# Designing a minibinder for a Bosea TIGR02301 family protein

How can a small protein cover an oily patch while also satisfying the polar groups around it? Our site, on a TIGR02301 family protein from Bosea, combines exposed hydrophobic helix side chains with arginines, a glutamine and a loop whose backbone offers hydrogen bonds.

Target sequence: MRLAIVIAFALASPALAQTQTQQNVMTHIARVVALSNKCAALKPNNMILGILMRQHGINLERQPYSDFVVGKGGEYAREIAPLDTAAACAMGRKLYGKAGEKVPDLLRD

Starting 70-residue minibinder: MSEAEELLDWAREEFEEEEEASEEALDFLDWLRIMLRRGQMSEEETIEGIKILREMFEEKLEEMRKKKKQ

All structures and binding outcomes here are computed predictions, and none comes from an experiment. Each mutant is compared with the parent, the best design up to that point.

## 1. D27E and E59R

Together, D27E in helix 2 and E59R in helix 3 are expected to hurt binding. Glu27 forms a salt bridge with target Arg108, which the shorter Asp27 only grazes. Arg59, however, replaces a salt bridge to target Arg54 with two neighbouring positive charges. Binder Glu55 now pairs with Arg54, but the charge reversal plausibly outweighs the gains.

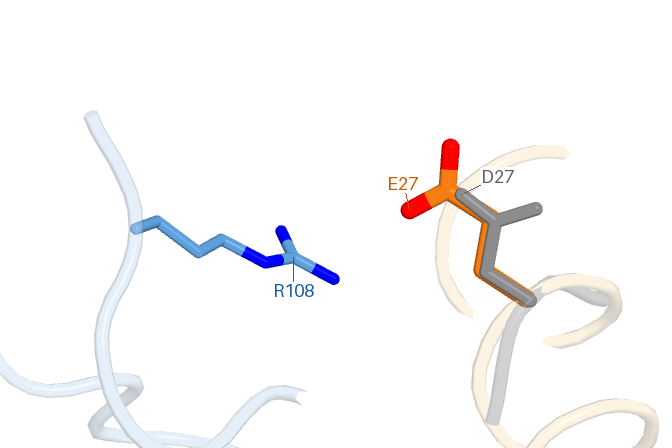
D27E beside target Arg108, with the old binder laid onto the new pose, the old side chain gray, the new one orange and target residues blue. In every panel, a dashed line is a polar contact in that particular model; some don't hold up in repeat predictions, and the text doesn't count them.

## 2. W31F

With W31F in helix 2, predicted binding is weaker. Trp31 packs against target Ile48 and Leu52 and hydrogen-bonds to the backbone of Pro104. Phenylalanine keeps that packing and also touches Val103 and Pro104, but it has no ring NH to donate. The lost hydrogen bond is a likely cost.

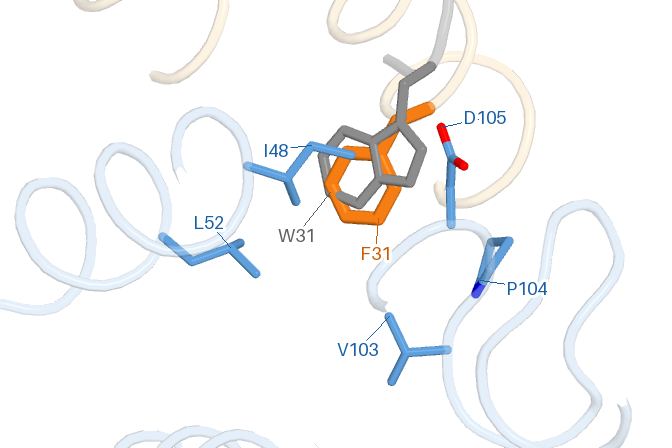
W31F among target Ile48, Leu52, Val103, Pro104 and Asp105.

## 3. E48S

E48S in helix 3 is expected to help. Glu48 hydrogen-bonds to target Gln55 and lies against it, whereas serine hardly reaches it. Lost contacts do not explain a gain, though restraining a long, flexible side chain may cost more than it returns. This mutant becomes the parent.

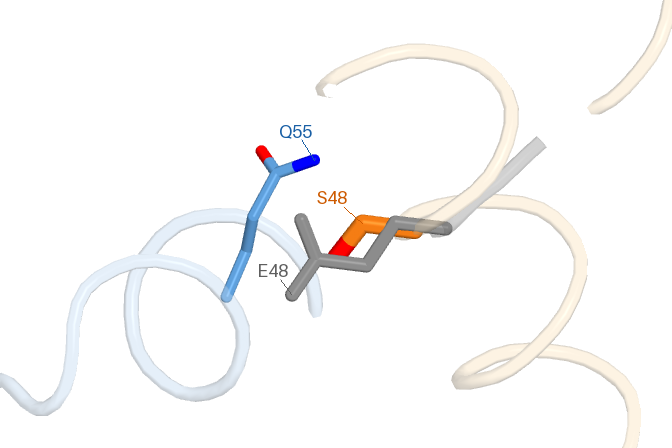
E48S beside target Gln55.

## 4. D27E and I34V

The helix 2 pair D27E and I34V leaves predicted binding about the same. Glu27 again bridges to target Arg108, while Val34, like isoleucine, only brushes target Pro104. A new salt bridge need not pay, perhaps because both charges are already well solvated. The parent stays.

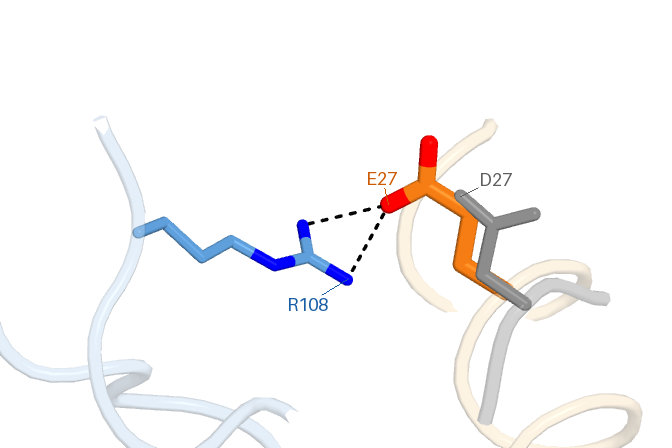
D27E beside target Arg108.

## 5. A25V and D27I

Predicted binding is much weaker with A25V and D27I, both in helix 2. In the parent, Ala25 lightly touches target Met47 and Asp27 lightly touches target Arg108. The mutant has no reliable placement on the target. Two β-branched residues may strain the helix, and isoleucine cannot complement arginine's charge.

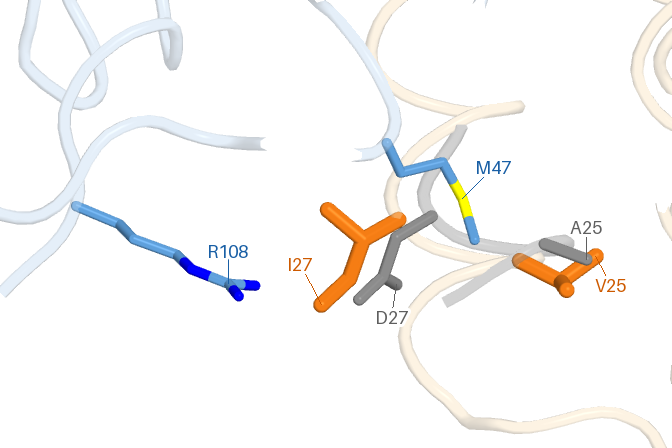
A25V and D27I with target Met47 and Arg108.

## 6. E24Y and L26K

Combining E24Y and L26K in helix 2 is expected to hurt greatly. Glu24 rests against target Met47, while Leu26 has no lasting target contact. The modelled complex becomes too uncertain to read. A bulky ring at the interface or a charge disturbing the binder's own packing could be responsible.

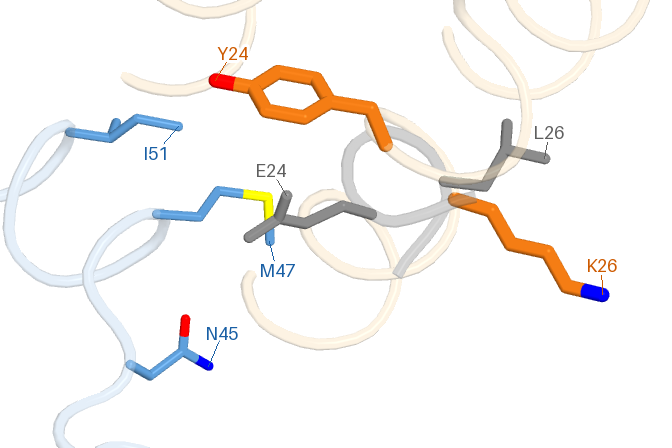
E24Y and L26K with target Asn45, Met47 and Ile51.

## 7. E45H

E45H in helix 3 gives weaker predicted binding. Residue 45 keeps its backbone hydrogen bond to target Gln55, and histidine adds packing against that residue. These contacts do not explain the decline, though losing a negative charge near the start of a helix may matter.

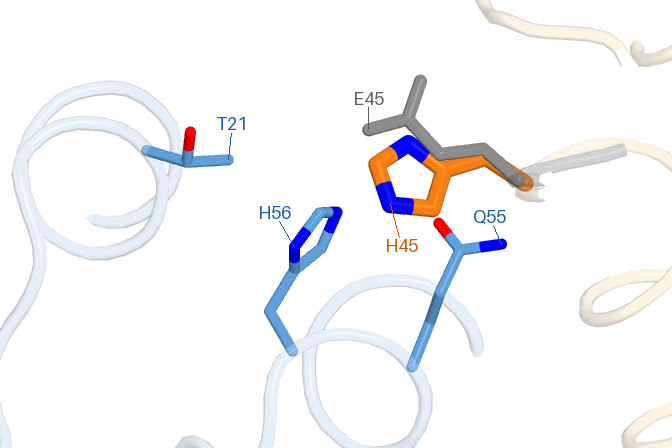
E45H near target Thr21, Gln55 and His56.

## 8. E24W and W31Y

E24W with W31Y, both in helix 2, makes predicted binding far weaker. No dependable pose remains to show what replaces Glu24's contact with target Met47 or Trp31's grip on target Ile48, Leu52 and Pro104. Tryptophan may crowd position 24, and tyrosine places its hydrogen-bond donor differently from an indole.

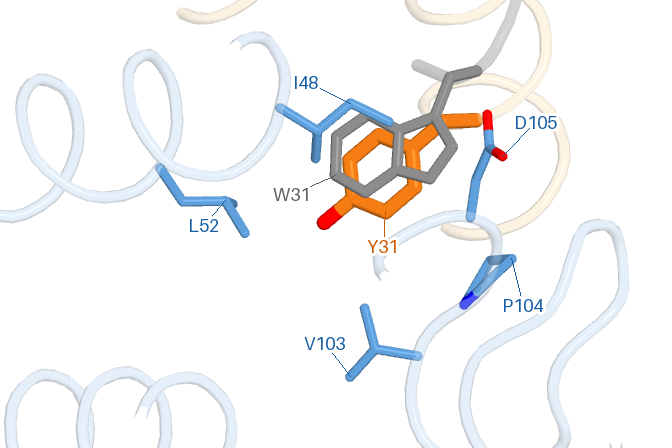
W31Y among target Ile48, Leu52, Val103, Pro104 and Asp105.

## 9. G49A

G49A in helix 3 is expected to make little difference. Glycine and alanine both just skim target Ile51 and Gln55, so the added methyl seems to fit without contributing much. The parent keeps Gly49.

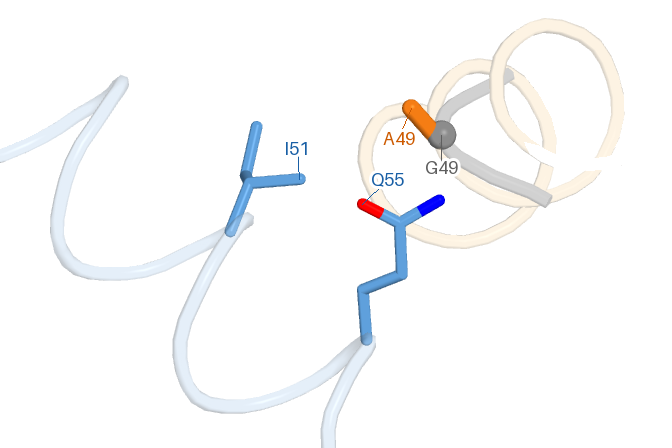
G49A beside target Ile51 and Gln55.

## 10. S48K and I52V

With S48K and I52V in helix 3, predicted binding weakens. Unlike serine, Lys48 packs against target Gln55 and hydrogen-bonds to its backbone. Val52 retains isoleucine's contacts with target Ile51, Arg54 and Gln55, and binder Glu55 pairs with Arg54. However, binder Phe28 loses target Met47, and binder Leu53 loses target Ile51. Either substitution could be loosening the hydrophobic fit.

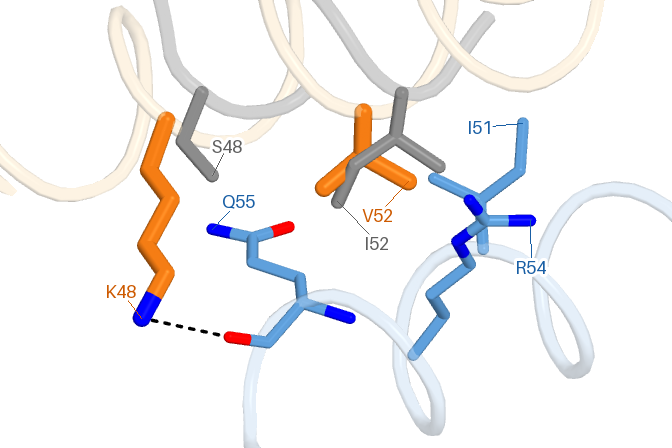
I52V and S48K with target Ile51, Arg54 and Gln55.

## 11. E59Q

E59Q in helix 3 is expected to hurt severely. Glutamine resembles glutamate in size but has no charge, and the salt bridge to target Arg54 disappears. Binder Glu55 takes over the pairing without rescuing the prediction. Together with mutant 1, this suggests that position 59 needs its negative charge.

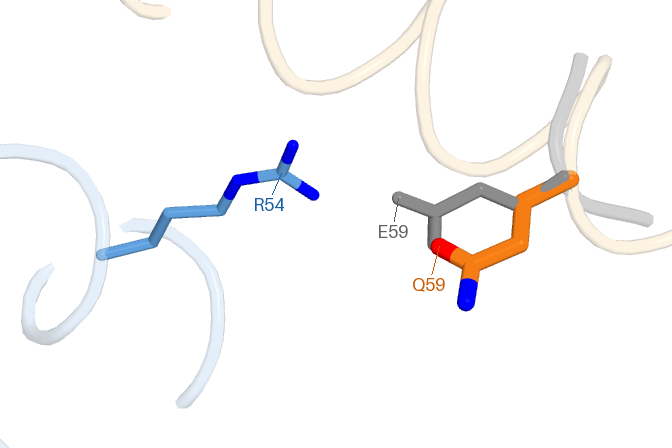
E59Q near target Arg54.

## 12. I52F and E55Q

Predicted binding is far weaker when helix 3 carries I52F and E55Q. Ile52 normally fits against target Ile51, Arg54 and Gln55, with binder Glu55 at the fringe of Arg54. The mutant's position is uncertain. An oversized ring, a lost charge or both could account for the decline.

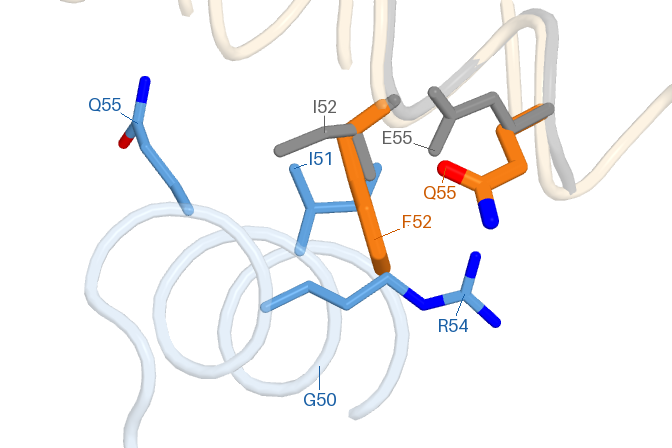
I52F and E55Q, laid onto the earlier design's pose, with target Gly50, Ile51, Arg54 and Gln55.

## 13. W31F and M35K

In helix 2, W31F plus M35K is expected to hurt greatly. No trustworthy pose emerges. Phenylalanine removes Trp31's donor to the target's Pro104 backbone, while lysine puts a charge where Met35 covers target Val103 and Pro104. W31F alone costs less on the earlier parent, suggesting that lysine adds to the damage.

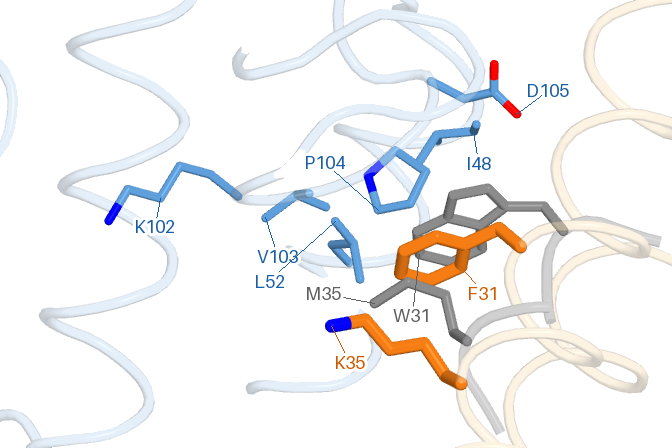
W31F and M35K with target Ile48, Leu52 and the loop from Lys102 to Asp105.

## 14. F28H and M35L

F28H and M35L, also in helix 2, give much weaker predicted binding. The parent's Phe28 covers target Met47, Ile48 and Ile51, and its Met35 lies on the target loop. The mutant cannot be placed reliably. Polar histidine probably suits the oily patch poorly, although branched leucine may also fit less well than methionine.

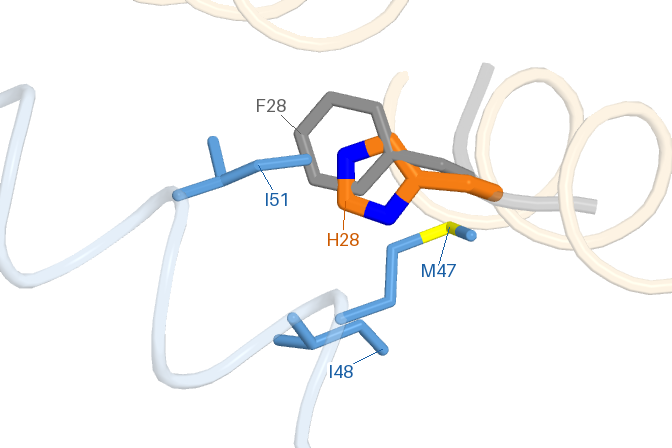
F28H against target Met47, Ile48 and Ile51.

## 15. E55A

E55A in helix 3 is expected to hurt substantially. Glu55 makes only glancing contact with target Arg54, and alanine makes no steady contact. So small a change hardly explains the size of the effect. Glutamate may attract Arg54 from a distance or stabilize the binder itself.

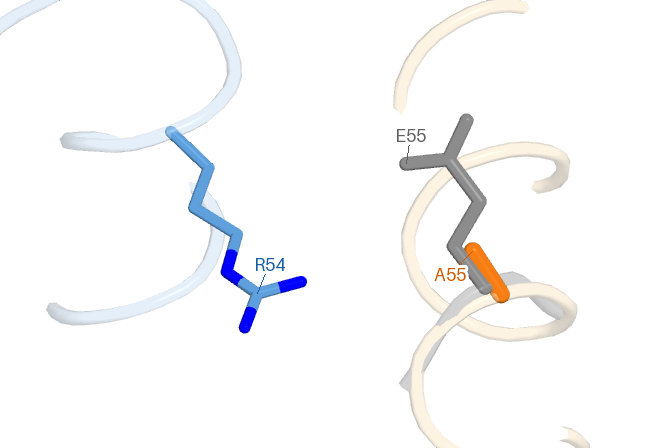
E55A near target Arg54.

## 16. E45L and S48L

The helix 3 substitutions E45L and S48L leave predicted binding far weaker. In the parent, Glu45's backbone hydrogen-bonds to target Gln55, and Ser48 just reaches the same residue. The mutant has no convincing pose. Two leucines may be a poor match for this polar edge.

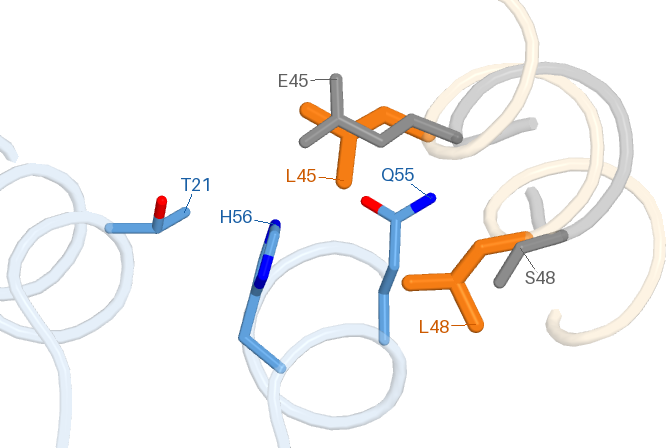
E45L and S48L, laid onto the earlier design's pose, with target Thr21, Gln55 and His56.

## 17. L53Y

With L53Y in helix 3, predicted binding is much weaker. Leu53 packs against target Ile51, and tyrosine reaches Met47 as well. Binder Trp31 gains packing on target Pro104, but binder Phe28 loses target Ile48. The larger ring may be disturbing a better-fitting neighbour.

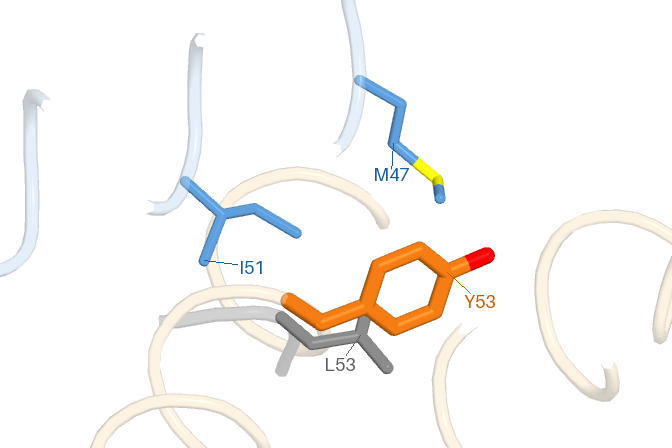
L53Y against target Met47 and Ile51.

## 18. E24Y

On its own, E24Y in helix 2 is expected to hurt greatly. Glu24's packing against target Met47 gives way to an unreliable pose, so this substitution suffices for a loss like that of mutant 6. Both aromatics tried here accompany large declines, suggesting limited room or a useful role for the charge.

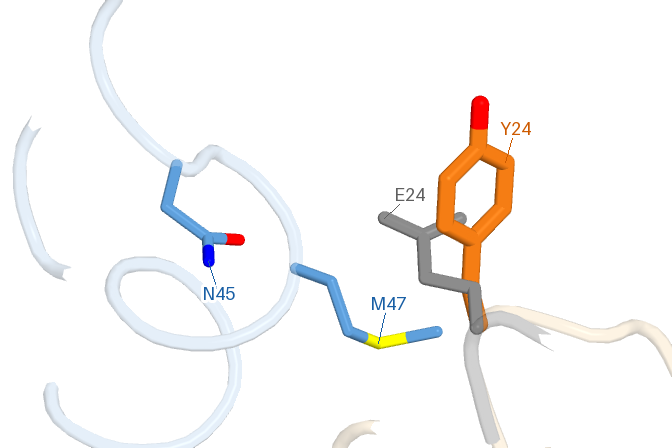
E24Y near target Asn45 and Met47.

## 19. L8I and T46V

Predicted binding is stronger with L8I in helix 1 and T46V in helix 3. Neither position makes steady target contact before or after, so direct contacts offer no explanation. Better packing within the binder is possible, but neither substitution can be credited alone. Both are carried forward.

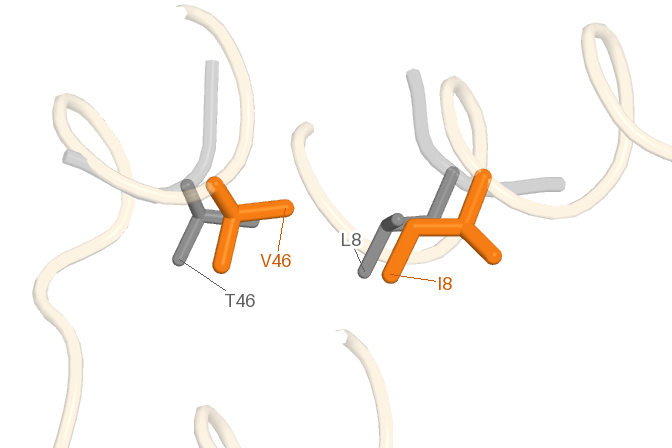
L8I and T46V, with no target residue close enough to be drawn.

## What this target wants from a binder

Mutant 19 is the best design overall. It carries L8I, E48S and T46V, and its predicted binding is far stronger than the starting design's.

Final sequence: MSEAEELIDWAREEFEEEEEASEEALDFLDWLRIMLRRGQMSEEEVISGIKILREMFEEKLEEMRKKKKQ

Its confidently modelled interface includes a salt bridge from the unchanged Asp27 to target Arg108.

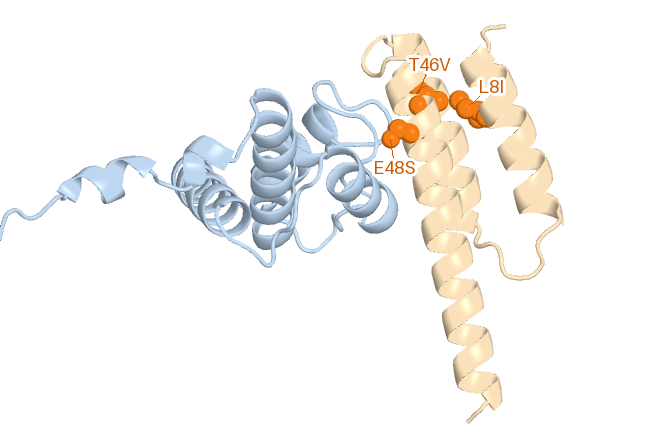
The final complex, with the target pale blue, the binder pale orange and side chains that differ from the start as orange spheres.

The predictions favor a closely fitted hydrophobic centre. Binder Phe28, Ile52, Leu53 and Met56 surround target Ile51, with Phe28 also covering Met47 and Ile48. Binder Trp31 supplies both a broad ring and a hydrogen-bond donor, linking the target's helix to its loop. Flexible, nonpolar Met35 covers that loop, while binder Arg38 and Gln40, never varied here, hydrogen-bond to its backbone.

Around this centre, the predictions favor binder glutamates at 55 and 59 facing target Arg54, glutamate at 24 and 45, and a small serine at 48. They argue against aromatics at 24, tyrosine at 53 and removing the negative charges near Arg54. Polar replacements at 28 or 35, a ring at 52 and leucines beside target Gln55 also look risky, though these appear only in double mutants. Above all, the predictions favor preserving the central fit over simply adding contacts.